# A nanobody against the baseplate plug protein gp18

The surface that the nanobody covered had two main parts, an N-terminal loop and a neighbouring β-strand. Both belonged to the target, a cyanophage baseplate Pam3 plug gp18 domain-containing protein from Bacillota. All structures and binding effects described here were predicted by computation, and none was measured.

Target sequence: MKNEYIPIDKELCPYEFSIQIGVELFRIEVLYNDVGDFFSVSLYREEEALVLGEKLVYGVPLFADMYTQAFPAPTIVPLDESGEENTVTYDNLGDSVFLVVDNQ

Starting nanobody: QVQLVETGGGLVQAGGSLRLSCAASGNISSIKIMGWFRQAPGKQRELVAAILNSGIRIYADSVKGRFTISRDNTKGSVYLQMNSLKPEDTAVYYCAALSERSTSRGWDYWGRGTQVTVSS

This is the structural model for those sequences.
């Protein structure tokens, strides 16, 4: 079972962290919208915005346009591996729903 | 079942460097993620850096460009190279690991910690 995931600290939102994939270094900004109860992420390389404000949607791969334009990268998907959740909310992110990395 | 032991902490002047090492023993083949957390007095423990089995590396914004995490794939050892150290980096640094068989959503294994003190 290949259950790697990107660690997210929802209590820090809004915040950012760096992610290195191969030789490429990216910056991810994580925002939480408390009116709609959803998270969004932005992806940067150096100072260039590659993806702005992409909503975390259960079961939907992040940064899909980045993968199709750039070199292959692992798929990152908000998922609950137990199958009990079907949405991404403040209450479940980092508890039952995680940004799962598929390295297959 | 996994034991983690940190080494390499100490006292260093601002602008200096330290290299932390984390030796893992036991059932290390089950480990999916290893990383470094730190905790300063009166503050919450925070993730500093993590490395996934895939080689993806995560860094807190406060340490990007200054710290580098690496792993010896054959031994399961993890290292944190800390450059350009600042007084605000002073903390107890903990090695931590997450295994594929964890029943919790948190990290499963923790070292005892190593003190890093950065003086002006």
């Amino acid at each position: 079972m290949k259950n790697e995931y990107i660690p997210i600290d929802k209590e820090l939102c809004p915040y950012e962290f760096s992610i290195q994939i191969g030789v490429e270094l990216f910056r991810i900004e994580v925002l939480y919208n408390d009116v709609g109860d959803f998270f969004s992420v932005s992806l940067y390389r150096e100072e260039e915005a590659l993806v702005l404000g992409e909503k975390l949607v259960y079961g939907v791969p992040l940064f899909a346009d980045m993968y199709t334009q750039a070199f292959p990268a692992p798929t990152i998907v908000p998922l609950d591996e137990s199958g009990e959740e079907n949405t991404v909310t403040y209450d479940n992110l980092g508890d039952s729903v995680f940004l799962v990395v598929d390295n297959q | 079942q996994v034991q983690l032991v940190e080494t390499g902490g100490g006292l260093v002047q601002a602008g200096g460097s330290l290299r932390l090492s984390c030796a893992a023993s036991g059932n290390i083949s089950s480990i999916k993620i290893m990383g470094w957390f730190r905790q300063a007095p009166g503050k919450q423990r925070e993730l500093v850096a993590a490395i996934l089995n895939s080689g993806i590396r995560i860094y807190a914004d406060s340490v990007k460009g200054r710290f580098t995490i690496s792993r010896d794939n054959t031994k399961g050892s993890v290292y944190l190279q800390m450059n350009s150290l600042k007084p605000e980096d002073t903390a107890v640094y903990y090695c931590a690991a997450l295994s594929e068989r964890s029943t919790s959503r948190g990290w499963d294994y923790w070292g005892r910690g190593t003190q890093v003190t950065v003086s002006s």

Residues are numbered sequentially along each chain, without an antibody numbering scheme. At the start, the nanobody's CDR2 paired with the target strand through backbone hydrogen bonds to Ser18 and Gln20 and also held target Glu4, while CDR3 rested on target Tyr5 and Pro7. Each mutant was compared with its parent, the best design up to that point.

## CDR2 and the adjoining CDR1

The first mutant combined Ile33Leu, Ser54His and Tyr59Lys. In the parent, Ile33 grazed target Tyr5, Ser54 hydrogen-bonded to target Glu4 through both backbone and side chain, and Tyr59 paired with the backbone of target Ser18. The result was a large predicted loss. The nanobody adopted a different pose, with Leu33 on target Tyr58 and Gly59, and the Lys59 backbone bonded to target Asn3 and Asp102. The shift could not be traced to any one substitution.

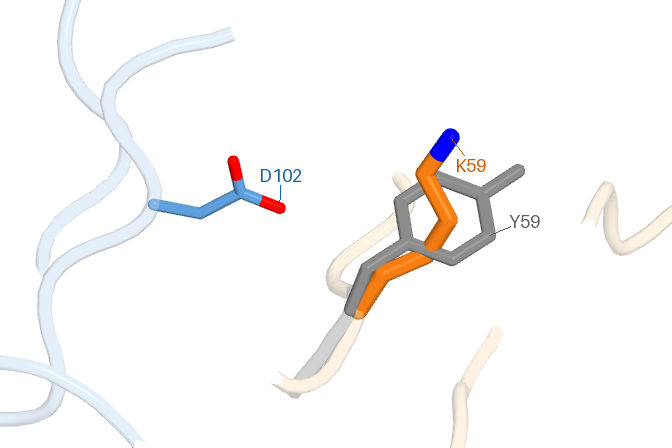
Tyr59Lys near target Asp102, with the parent laid onto the mutant's pose; old side chains are gray, new ones orange and target residues blue. Dashes in these pictures mark polar contacts in a single prediction; a bond that most other predictions lack is treated as absent in the text.

Ile58Leu and Tyr59Leu came next. Ile58 lay against target Ile6, Phe17 and Ile19, beside the backbone bond from Tyr59 to target Ser18. This pair brought a predicted loss. Leu59 kept that bond, and Leu58 reached the same hydrophobic patch plus target Pro7, but framework Leu47 lost its own contact with that proline. The patch may have preferred isoleucine's shape, although removal of the neighbouring ring could also have mattered.

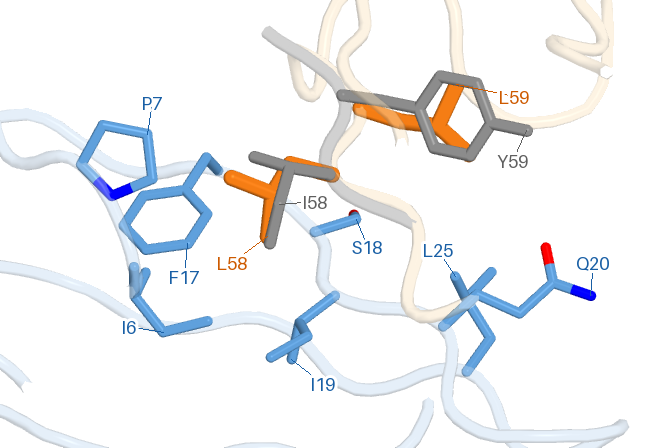
Ile58Leu and Tyr59Leu with target Ile6, Pro7, Phe17, Ser18 and Ile19.

Lys32Leu was paired with Tyr59Phe. Lys32 only brushed target Lys2, Asn3 and Glu4, while Tyr59 bonded to the target Ser18 backbone. A predicted gain followed, and both substitutions were carried forward. Leu32 settled against all three loop residues, and Phe59 preserved the strand pairing. Closer packing and removal of a positive charge near target Lys2 offered a plausible explanation, though the two substitutions were not separated.

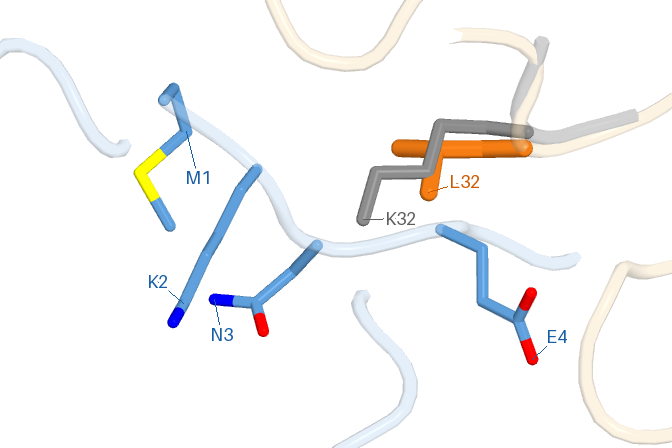
Lys32Leu beside target Met1, Lys2, Asn3 and Glu4.

## CDR3 and the surface around target Asp95

Arg57Phe and Arg105Thr replaced two arginines. Arg57 paired with the backbone of target Gln20 and leaned on that residue, and Arg105 lay against target Asp95. The mutant showed a predicted loss. Phe57 retained both interactions, and Thr105 touched target Phe98 as well as Asp95, so the contacts did not explain the result.

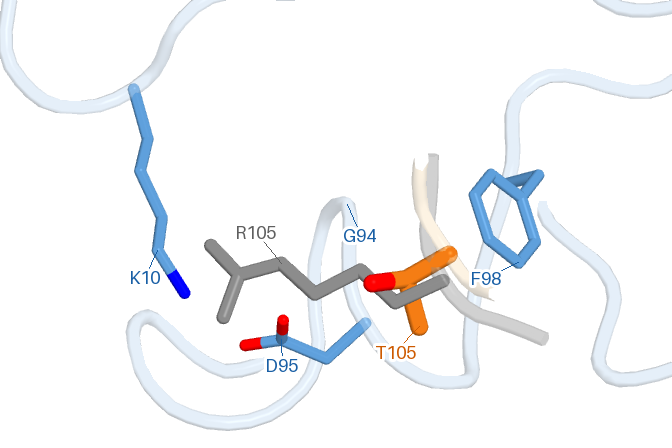
Arg105Thr among target Lys10, Gly94, Asp95 and Phe98.

Ser54Tyr, Leu98Glu and Arg105Ala changed residues that engaged target Glu4, Tyr5 and Asp95, respectively. Together they gave a predicted loss. Glu98 added a hydrogen bond to target Tyr5, but Tyr54 kept only the backbone bond to target Glu4, and Ala105 scarcely reached the surface. Losing the serine's side-chain bond may have outweighed anything the glutamate offered.

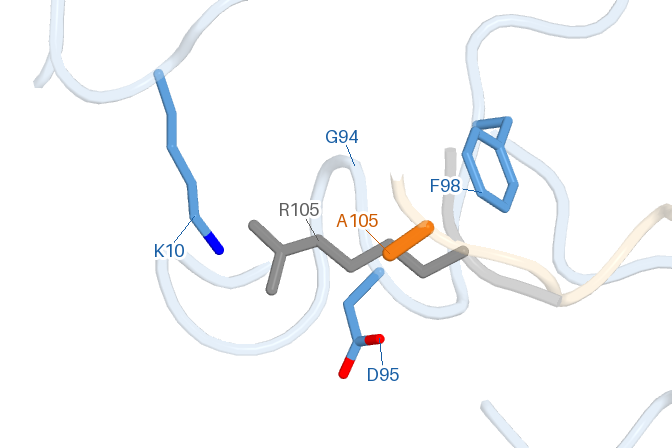
Arg105Ala with target Gly94, Asp95 and Phe98.

## The strand pairing and its flanks

Another mutant carried Ile56Tyr, Arg57Asn and Phe59Tyr. Ile56 nestled among target Ile19, Pro74 and Val101, while the other two made the backbone bonds to target Gln20 and Ser18. The predicted loss was large, and the nanobody could not be placed reliably. Tyrosine may have been too bulky for the isoleucine's site, but there were no dependable contacts to check this against.

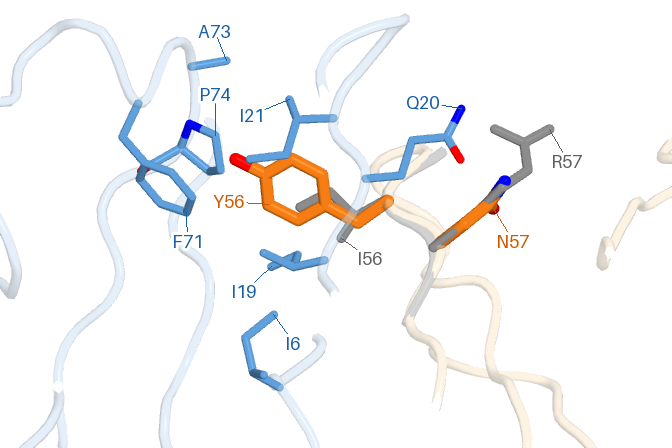
Ile56Tyr and Arg57Asn laid onto the parent's pose, near target Ile19, Gln20, Ile21 and Pro74.

Phe59Tyr was then combined with Glu100Ile. Phe59 paired with target Ser18, and Glu100 skimmed target Met1 and Lys2. This amounted to a predicted loss. Tyr59 kept the backbone bond, Ile100 rested on target Met1, and the nanobody's Ile33 gained contact with target Tyr5. Nothing in those contacts accounted for the decline.

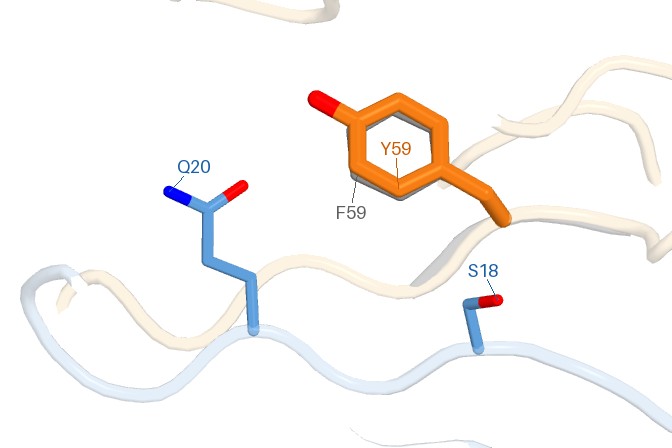
Phe59Tyr beside target Ser18 and Gln20.

Ile33Arg, Ile58Trp and Phe59Ser were made together. Ile33 had touched target Glu4, Ile58 had covered the hydrophobic patch, and Phe59 had bonded to target Ser18. A large predicted loss resulted. Trp58 hydrogen-bonded to the backbone of target Pro7 but no longer touched Ile6 or Ile19. The nanobody's Ile56 also left target Ile19, and its Leu32 left target Asn3 and Glu4. Although Ser59 kept its backbone bond, the big indole probably disturbed the surrounding fit.

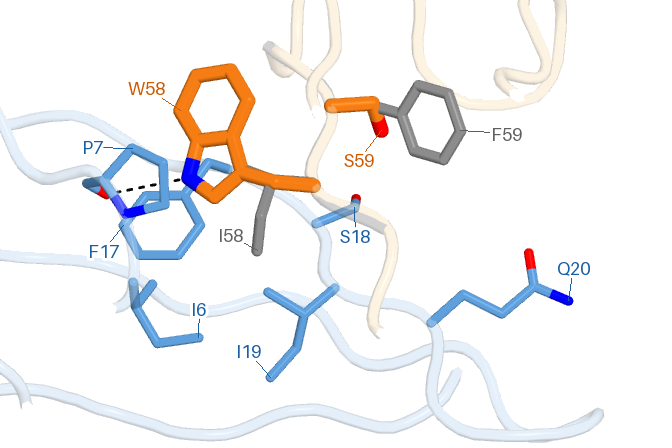
Ile58Trp and Phe59Ser with target Ile6, Pro7, Phe17, Ser18 and Ile19.

The next set was Leu52Met, Arg57His and Glu100Asp. Leu52 sat against target Glu4, Arg57 against target Gln20, and Glu100 at the fringe of target Met1 and Lys2. It produced a large predicted loss. Met52 additionally reached target Ile6, but His57 retained only its backbone bond, and the nanobody's Leu32 came off target Glu4. Looser packing at both the loop and the strand may have contributed.

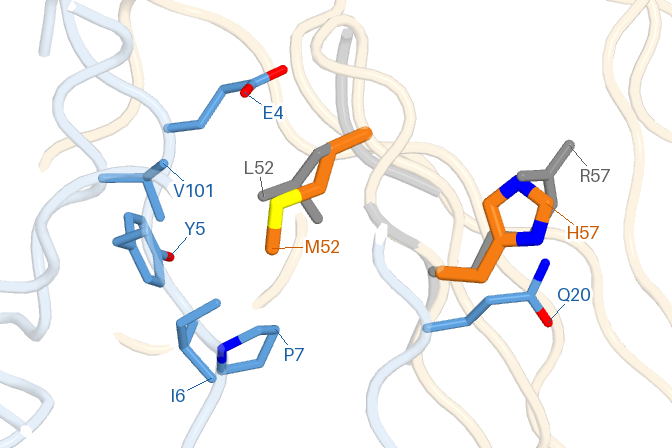
Leu52Met and Arg57His with target Glu4, Ile6 and Gln20.

Ile33Thr, Asn53Arg and Arg57Ile followed. Ile33 rested on target Glu4, the Asn53 backbone bonded to that same glutamate, and Arg57 lay along target Gln20. Predicted binding was essentially unchanged, and the parent was kept. Thr33 made only a faint contact, while Arg53 and Ile57 reproduced their predecessors' interactions. Backbone bonding probably allowed some freedom of side chain, though opposing effects could have cancelled.

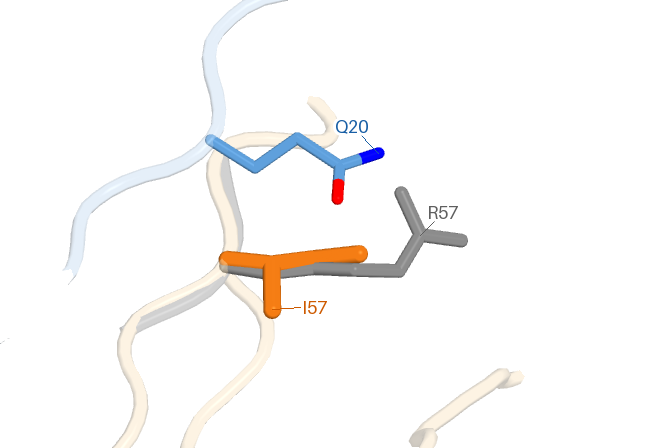
Arg57Ile alongside target Gln20.

## The target's N-terminal loop and nearby surface

Leu32Val, Leu52Glu and Ile58Leu altered three aliphatic contacts. Leu32 had covered target Lys2 through Glu4, Leu52 had touched that glutamate, and Ile58 had occupied the hydrophobic patch. The outcome was a large predicted loss, with no trustworthy binding geometry. A carboxylate placed beside target Glu4 could have been repelled, but this remained a chemical guess.

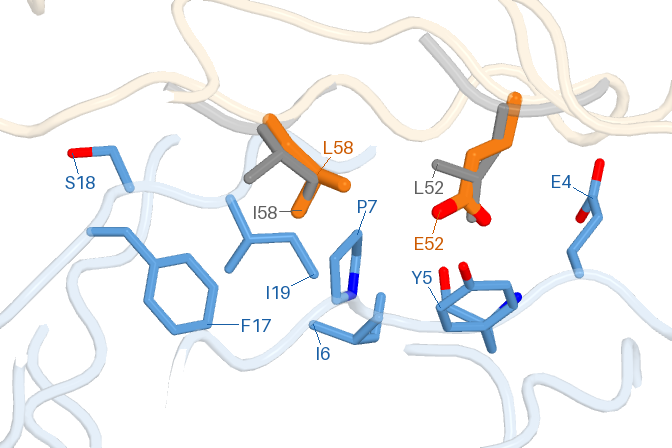
Ile58Leu and Leu52Glu with target Glu4, Ile6, Phe17 and Ile19.

Arg57Leu, Phe59Tyr and Leu98Glu involved both the strand and the loop. Arg57 and Phe59 paired with target Gln20 and Ser18, and Leu98 leaned on target Tyr5. This mutant delivered a predicted gain and became the parent. The strand contacts survived, while Glu98 stayed against target Tyr5, hydrogen-bonded to it and formed a salt bridge with target Lys2. That bridge, absent from the earlier Leu98Glu mutant, may have helped. Both Leu98Glu and Phe59Tyr had appeared in losing combinations, so the accompanying substitutions evidently mattered.

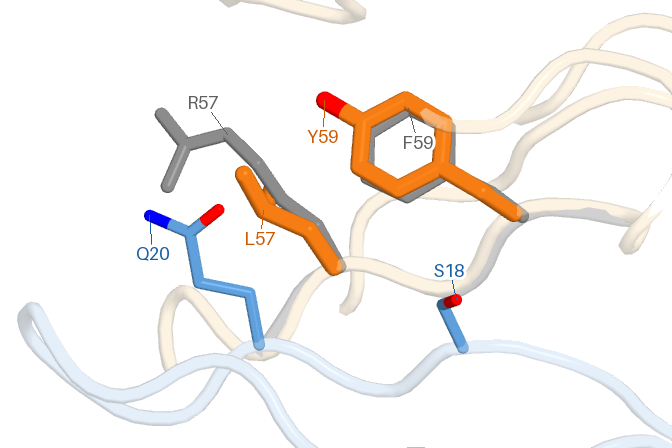
Arg57Leu and Phe59Tyr opposite target Gln20 and Ser18.

Leu32Lys and Glu98Leu restored two starting residues. In the parent, Leu32 lay on target Lys2 and Glu4, and Glu98 held target Lys2 and Tyr5. The reversion registered as a predicted loss. Lys32 found a hydrogen bond to the backbone of target Lys2 but left Glu4, and Leu98 lacked both polar interactions. This supported the leucine and glutamate as a pair, without showing which counted more.

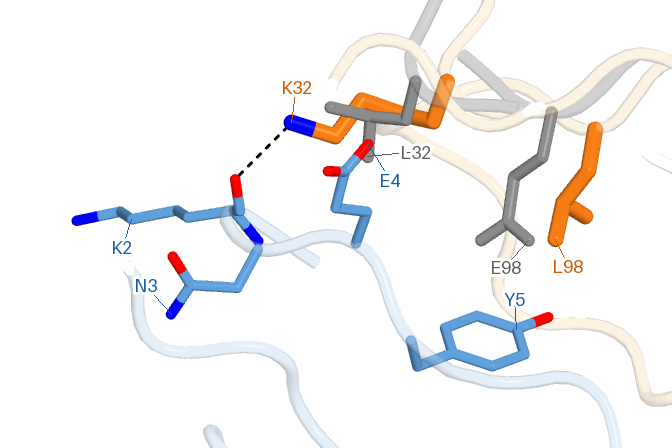
Leu32Lys and Glu98Leu around target Lys2, Asn3, Glu4 and Tyr5.

With Leu32Phe, Ser54Asn and Leu57Tyr, three side chains grew. Leu32 had touched target Lys2 and Glu4, Ser54 had bonded to that glutamate, and Leu57 had rested on target Gln20. The combination came out as a large predicted loss. Yet the old contacts persisted, Phe32 added target Asn3, and Asn54 gained a hydrogen bond to target Asn103. The contacts gave no reason for the loss.

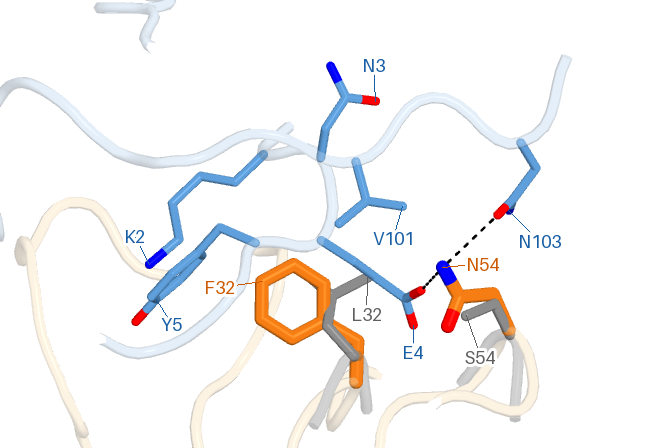
Ser54Asn and Leu32Phe with target Lys2, Asn3, Glu4 and Asn103.

## The CDR3 rim and the hydrophobic patch

Ser99Thr, Arg105Gly and Gly106Ala all fell in CDR3. In this parent, Ser99 grazed target Lys2, and the other two hardly reached target Tyr5. There was a predicted gain, and all three were carried forward. The new residues made little or no contact themselves, but the nanobody's Ser104 now lay against target Phe98. The benefit may therefore have been indirect, arising from a change in loop shape.

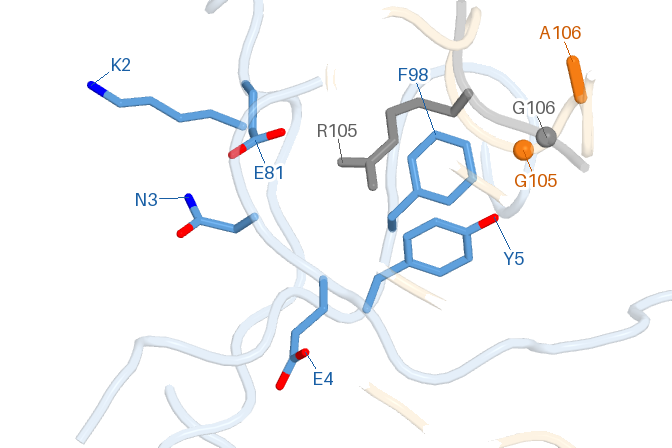
Arg105Gly and Gly106Ala near target Lys2, Tyr5 and Phe98.

Leu32Asn and Ile58Glu introduced polar groups where Leu32 covered target Met1 and Glu4, and Ile58 covered target Ile6, Phe17 and Ile19. They led to a predicted loss despite several new hydrogen bonds, including one from Asn32 to the backbone of target Lys2. Glu58 traded target Ile6 for Pro7, and the nanobody's Ile56 and Ser104 left target Ile19 and Phe98, respectively. Holding a charge against the hydrophobic patch was a likely cost.

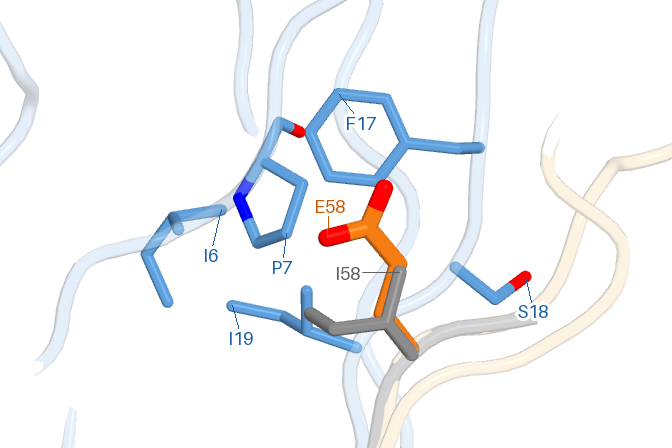
Ile58Glu with target Ile6, Pro7, Phe17 and Ile19.

## The interface as a whole

The best design carried Lys32Leu, Arg57Leu, Leu98Glu, Ser99Thr, Arg105Gly and Gly106Ala, with position 59 back at tyrosine. It showed a large predicted gain over the start, and its interface was modelled with confidence.

Final nanobody: QVQLVETGGGLVQAGGSLRLSCAASGNISSILIMGWFRQAPGKQRELVAAILNSGILIYADSVKGRFTISRDNTKGSVYLQMNSLKPEDTAVYYCAAETERSTSGAWDYWGRGTQVTVSS

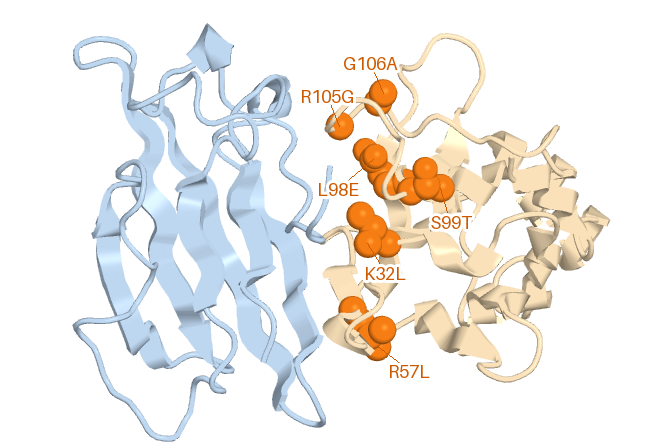
The final complex, with the target pale blue, the nanobody pale orange and side chains that differ from the start as orange spheres.

Along the target strand, the predictions favored backbone pairing from binder positions 57 and 59 to target Gln20 and Ser18, with isoleucines at 56 and 58 covering the hydrophobic surface around target Ile19. Position 57 accepted leucine, isoleucine or arginine, and position 59 accepted tyrosine or phenylalanine.

At the target's N-terminal loop, they favored binder Leu32, Leu52 and a small hydrogen-bonding Ser54 around target Glu4. Binder Glu98 suited target Tyr5, although its salt bridge to target Lys2 did not persist in the final model. There, CDR3 also paired Glu100 with the backbone of target Met1 and set Ser104 against target Phe98.

The predictions disfavored every mutant that replaced binder Leu32, Leu52, Ser54 or Ile58, or put an aromatic ring at position 57. Because substitutions always came in groups, these were trends across combinations. Added bulk or hydrogen bonds often accompanied predicted losses, and the models generally preferred keeping the aliphatic packing intact.